# Mutating a nanobody against a Streptomyces glycoside hydrolase family 20 protein

The target was a glycoside hydrolase family 20 zincin-like fold domain-containing protein from Streptomyces.

Target sequence, possibly a single domain: MPAPTDWTPGPGHYRHTRATRLVADGPEERRVAGTLADDLRAAGHGTVPAVRGGARTGDIVIDVRPDRASLNTEGYELRSGARLSVTAATDTGTFCGTRTVLQLLGRP

Starting nanobody, numbered sequentially: QVQLQESGGGLVQAGGSLRLSCAVSGIPLHLYYSYWYRQAPGKQRELVAIITTRGYQYYADSAKGRFTISRDNTKNTVYLQMDNLKPEDTAVYYCNAQSLIENYWGQGTQVTVSS

A model of the two together, with the target as the first chain:
Amino acid sequence: MPAPTDWTPGPGHYRHTRATRLVADGPEERRVAGTLADDLRAAGHGTVPAVRGGARTGDIVIDVRPDRASLNTEGYELRSGARLSVTAATDTGTFCGTRTVLQLLGRP
Amino acid sequence: QVQLQESGGGLVQAGGSLRLSCAVSGIPLHLYYSYWYRQAPGKQRELVAIITTRGYQYYADSAKGRFTISRDNTKNTVYLQMDNLKPEDTAVYYCNAQSLIENYWGQGTQVTVSS
């Protein structure tokens, strides 16, 4: 798996729950979120719904920001705190970031 | 046990095409995410393309519009169609299959694009 371009662990460590959602606004983000939801179910985390709109504590946010010049084509930024966010300039970058999310969450 | 065997590399002139194959034995490829990576001399290995278990395809910017990843589940084989090849595409190309807990690599196949 590609390594993150920027990884910042937050205080208090991210913890997902049964209330965790995948926040994905655009079509590119929703496709990546759908794949991540399948992987989370396969890993034993149950059904994690994909939604649009504002993020809450516990959510996983997938965000394609083409204007992030510091993120190259496969690079992503992973931020861990009250929520877990994957930001990349491309859908490929966000997909790569979700692979790291799966490693960080492991199995319940 | 598990083998990933790349083939289809070789020497081609700029503007030409090649089709790489990665024949896989020992695992059912449709349960794995499949990747193509490449490494040119003196450079870091870089992602080229991804095909997910659902069949979604993702590409590095350098490959978009020119390369196509695909998978044939009946042949347990993943492909990389490379069109409009350029000298900077010269590299060893590796296939890689991953699940949540497994990570398998092929031995690589050389692609050389002459100007």
């Amino acid at each position: 798996m590609p390594a993150p371009t920027d990884w910042t662990p937050g205080p208090g460590h991210y913890r997902h729950t049964r209330a965790t959602r995948l926040v994905a606004d655009g079509p590119e983000e929703r496709r990546v979120a759908g794949t991540l939801a399948d992987d989370l179910r396969a890993a034993g985390h149950g059904t994690v719904p994909a939604v649009r709109g504002g993020a809450r504590t516990g959510d996983i946010v997938i965000d394609v920001r083409p204007d992030r010049a510091s993120l190259n084509t496969e690079g992503y930024e992973l931020r861990s705190g009250a929520r877990l966010s994957v930001t990349a300039a491309t859908d490929t970058g966000t997909f790569c970031g979700t692979r790291t999310v799966l490693q960080l969450l492991g199995r319940p | 046990q598990v083998q990933l065997q790349e083939s289809g590399g070789g020497l081609v002139q700029a503007g030409g095409s090649l089709r790489l194959s990665c024949a896989v034995s020992g695992i059912p490829l449709h349960l794995y995410y499949s990747y193509w990576y490449r490494q040119a001399p003196g450079k870091q290995r870089e992602l080229v393309a991804i095909i997910t278990t659902r069949g979604y395809q993702y590409y590095a910017d350098s490959a978009k519009g020119r390369f196509t990843i695909s998978r044939d589940n009946t042949k347990n084989t993943v492909y990389l169609q490379m069109d409009n090849l350029k000298p900077e595409d010269t590299a060893v190309y590796y296939c890689n299959a991953q699940s949540l807990i497994e990570n398998y690599w092929g031995q690589g196949t050389q692609v050389t694009v002459s100007s």

All structures were computed, and each outcome came from comparing predicted interfaces, with nothing measured.

## T52M

The first variant put methionine in place of T52, a CDR2 residue that rested against the target's F95. It ranked far lower than the starting design. No reliable binding pose emerged, perhaps because the longer side chain was hard to accommodate beside F95.

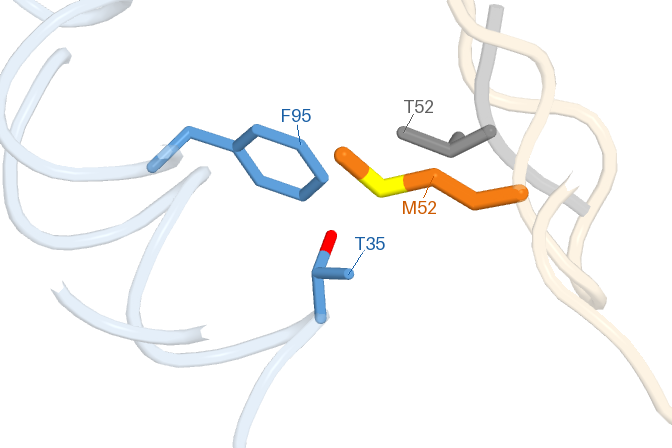
T52M, with the old side chain in gray, the new one in orange, and target residues T35 and F95 in blue. These views use one predicted model apiece and draw its polar contacts as dashes; only those that persist from model to model count as bonds in the text.

## Y58N

Y58, also in CDR2, lay across the target's V32, D91, T92 and F95. With asparagine there, predicted binding was much weaker. The nanobody could not be placed with confidence, and a small amide probably could not cover the surface that the ring had.

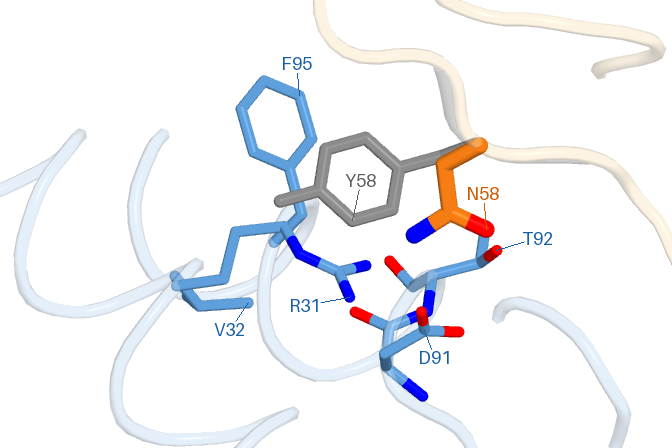
Y58N overlaid on the earlier pose, with target residues R31, V32, D91, T92 and F95.

## L100N

In CDR3, asparagine replaced L100, which touched the target's A42, A43 and L102. The variant ranked lower, leaving the starting design as the current lead. Its pose was uncertain, but a polar amide would be a poor match for those nonpolar side chains.

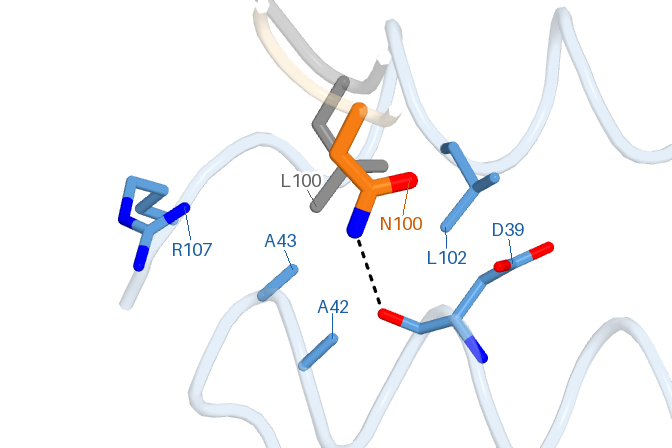
L100N near target residues A42, A43 and L102.

## H30S

H30 in CDR1 had no consistent contact with the target. Changing it to serine strengthened predicted binding, and this variant became the current lead. Serine made no lasting contact either, so the contacts did not explain the gain.

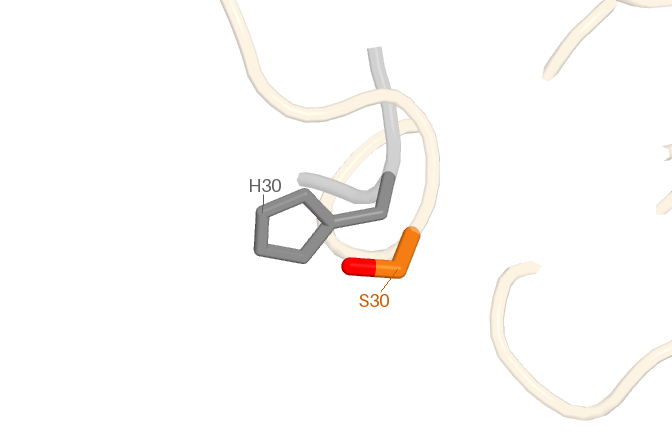
H30S, with no target residue close enough to be drawn.

## T52D

With H30S carried forward, aspartate replaced T52 and its contact with the target's F95. This variant ranked far higher and took over as the current lead.

D52 stayed against F95, and also packed against and hydrogen-bonded to the target's T35. Two other binder residues gained hydrogen bonds, Y33 to the target's R99 and R54 to the backbone of the target's G34. The short carboxylate probably anchored CDR2 to this helix and helped seat the surrounding side chains.

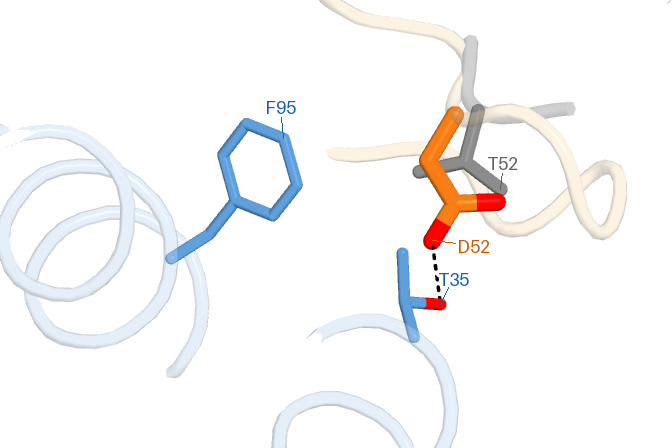
T52D beside target residues T35 and F95.

## D52L

Leucine was then substituted for D52, which bonded to the target's T35 and touched F95. Predicted binding was weaker than for the current lead. L52 kept only the F95 contact, while the binder's Y33 let go of the target's R99 and the binder's Y35 came away from F95. Leucine branches like aspartate but its side chain cannot hydrogen-bond, which suggested that the polar link mattered.

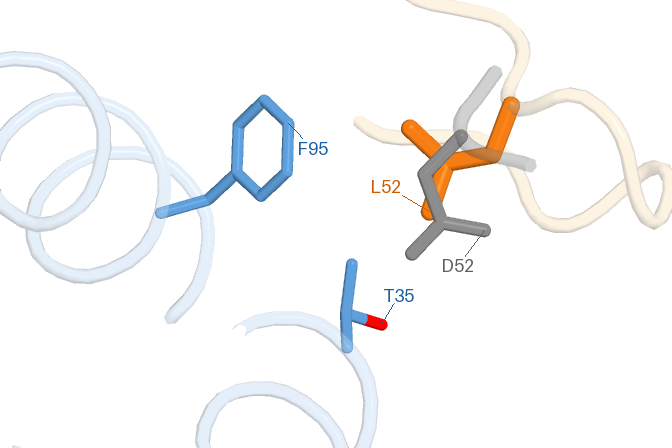
D52L beside target residues T35 and F95.

## L100H

This mutation exchanged L100, on the target's A42, A43 and L102, for histidine. The result ranked lower. H100 retained both alanine contacts and hydrogen-bonded to the target's R107, but lost L102. Apparently the new bond did not repay the loss of nonpolar packing.

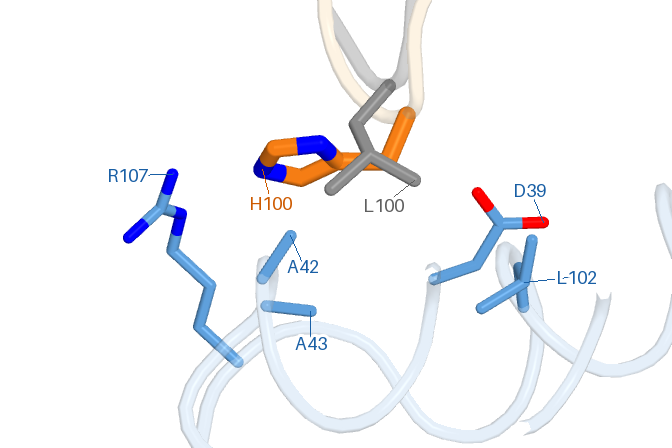
L100H with target residues A42, A43, L102 and R107.

## D52E

Glutamate kept the charge of D52 while lengthening the side chain that met the target's T35 and F95. Predicted binding weakened. E52 reproduced aspartate's contacts, hydrogen bond included, yet packing was lost between the binder's Y33 and the target's D39, and between the binder's Y35 and F95. The extra methylene may have nudged the two surfaces out of register.

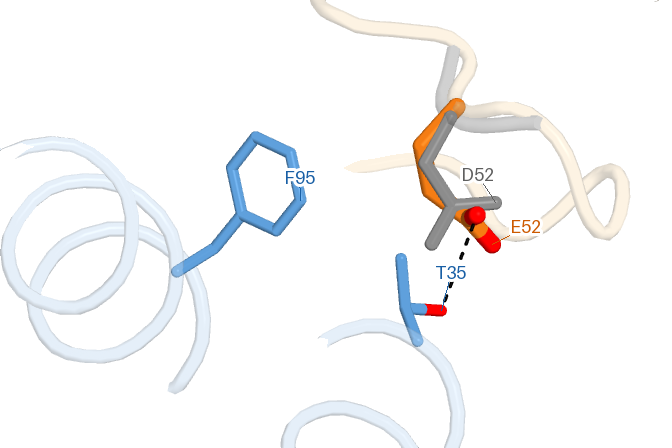
D52E next to target residues T35 and F95.

## L100K

Lysine took the place of L100 on the nonpolar patch formed by the target's A42, A43 and L102. It ranked far below the current lead. K100 reached only A43, although the binder's D61 gained a hydrogen bond to the target's T73. Lost packing probably contributed, and a positive charge near the target's R107 may have added to the cost.

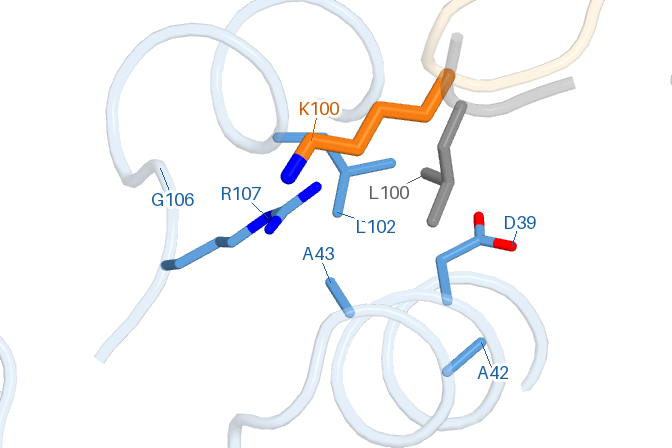
L100K among target residues A42, A43, L102 and R107.

## Y58W

Tryptophan enlarged the ring of Y58, which covered the target's V32, D91, T92 and F95. Predicted binding was far weaker, and the model settled on no dependable pose. Being aromatic was evidently not enough, and the bulkier indole may not have fitted.

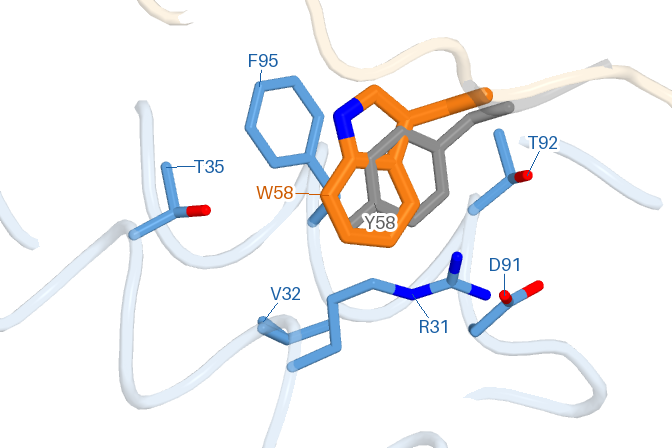
Y58W facing target residues V32, D91, T92 and F95.

## Y58L

Against the same target surface, Y58 was changed to leucine. This variant also ranked much lower. L58 still met D91, T92 and F95 but missed V32, and the binder's D52 lost its contact with F95. Elsewhere, the binder's Y35 touched the target's M1, and the binder's Y56 hydrogen-bonded to D91. Together with asparagine and tryptophan, leucine pointed to a site suited to tyrosine's particular reach and flat shape.

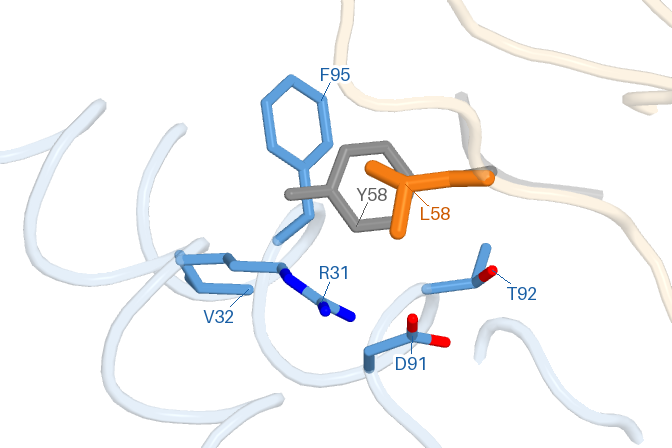
Y58L facing target residues V32, D91, T92 and F95.

## I50E

I50 in CDR2, another residue leaning on the target's F95, was mutated to glutamate. Predicted binding weakened greatly. There was no trustworthy pose to inspect, but burying a charge against a phenyl ring, close to the binder's acidic D52, was likely to be costly.

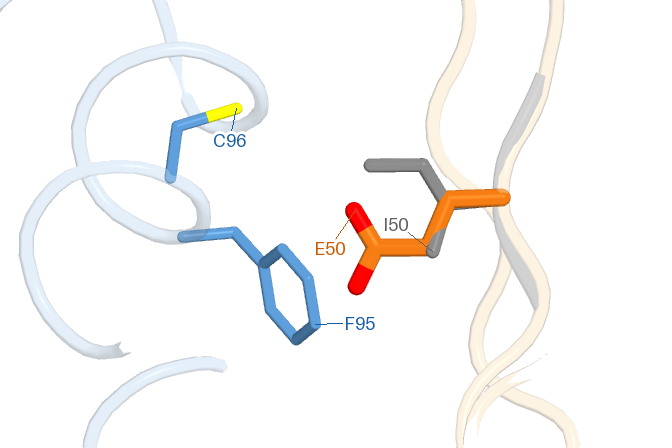
I50E overlaid on the earlier pose, with target residues F95 and C96.

## Y33H

Histidine replaced Y33 in CDR1, which contacted the target's T35, D39, F95 and R99 and hydrogen-bonded to D39 and R99. The variant ranked higher and became the current lead, adding Y33H to H30S/T52D.

H33 kept both hydrogen bonds and the packing against F95. Tyrosine's other packing contacts disappeared, as did that of the binder's L100 with the target's A42. An imidazole can donate and accept hydrogen bonds at once, so it may have bridged the acidic and basic partners more comfortably than the longer tyrosine.

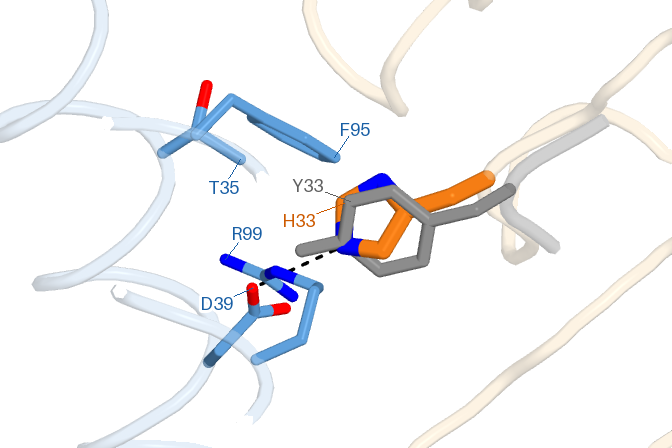
Y33H with target residues T35, D39, F95 and R99.

## D52Y

On this new background, tyrosine replaced D52 against the target's T35 and F95. The variant ranked far lower and gave no convincing pose. A large ring probably overfilled a site where even glutamate had seemed too long.

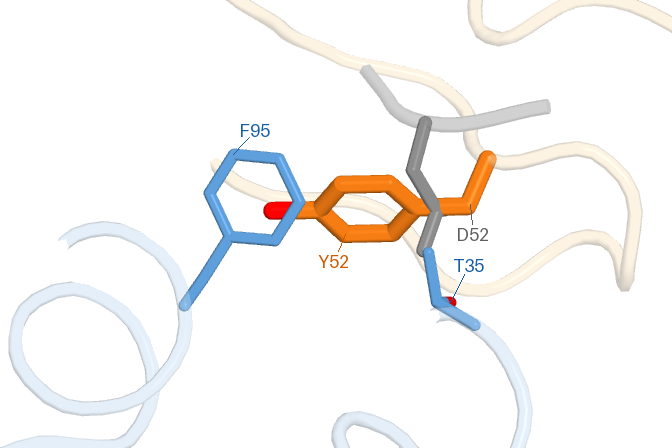
D52Y beside target residues T35 and F95.

## T53I

T53 in CDR2 only grazed the target's T35. Isoleucine there left predicted binding essentially unchanged, and the mutation was not kept. I53 packed against the target's D38, but a nonpolar contact with an acidic residue presumably offered little.

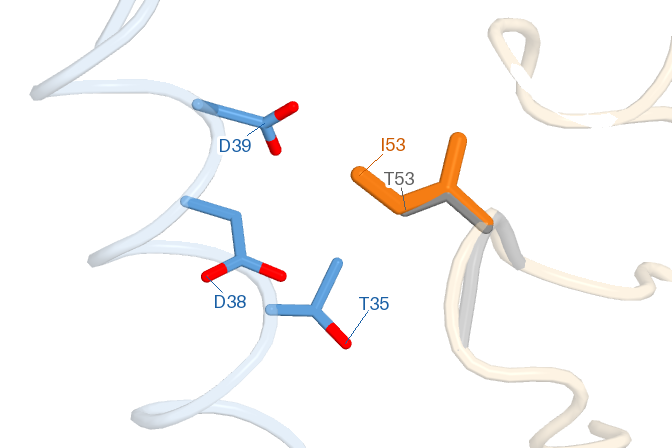
T53I near target residues T35, D38 and D39.

## R54L

Leucine replaced R54 in CDR2, which formed a salt bridge with the target's D38, lay against the target's G34 and hydrogen-bonded to its backbone. Predicted binding was weaker. L54 touched only the target's T35, and losing arginine's polar interactions was the likely cause.

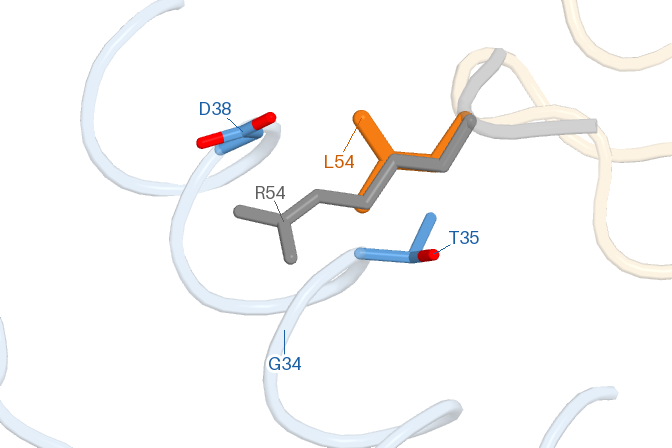
R54L with target residues G34, T35 and D38.

## H30S/Y33H/T52D and what the target favored

The best design carried H30S/Y33H/T52D. It ranked far higher than the starting nanobody, and its interface was predicted with confidence.

Final sequence: QVQLQESGGGLVQAGGSLRLSCAVSGIPLSLYHSYWYRQAPGKQRELVAIIDTRGYQYYADSAKGRFTISRDNTKNTVYLQMDNLKPEDTAVYYCNAQSLIENYWGQGTQVTVSS

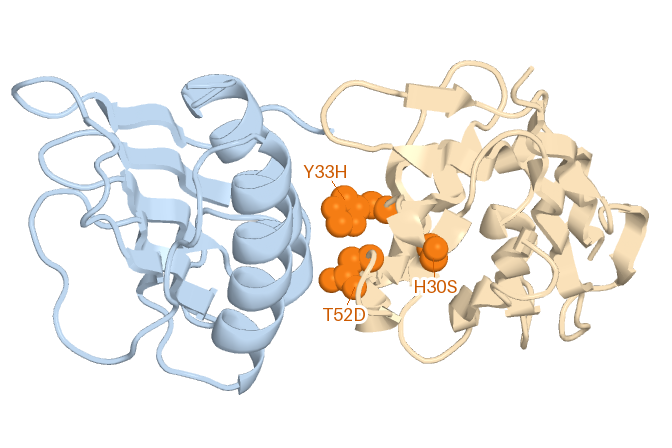
The final complex, with the target in pale blue, the binder in pale orange and the H30S/Y33H/T52D side chains as orange spheres.

The predictions favored a binder that surrounded the target's F95, here with H33, Y35, I50, D52 and Y58, and made well-matched polar contacts along the neighboring helix. At binder position 52 that meant a short acidic side chain bonding to the target's T35, which gave the largest gain. At 33 it meant histidine bridging the target's D39 and R99, and at 54, arginine pairing with the target's D38.

For packing, the predictions preferred tyrosine at binder position 58, nonpolar isoleucine at 50 and leucine at 100. Serine was favored over histidine at 30, though it made no steady contact. The changes to avoid were longer or nonpolar side chains at 52, an acid at 50, polar or charged residues at 100, loss of the salt bridge at 54, and either shrinking or enlarging the tyrosine at 58.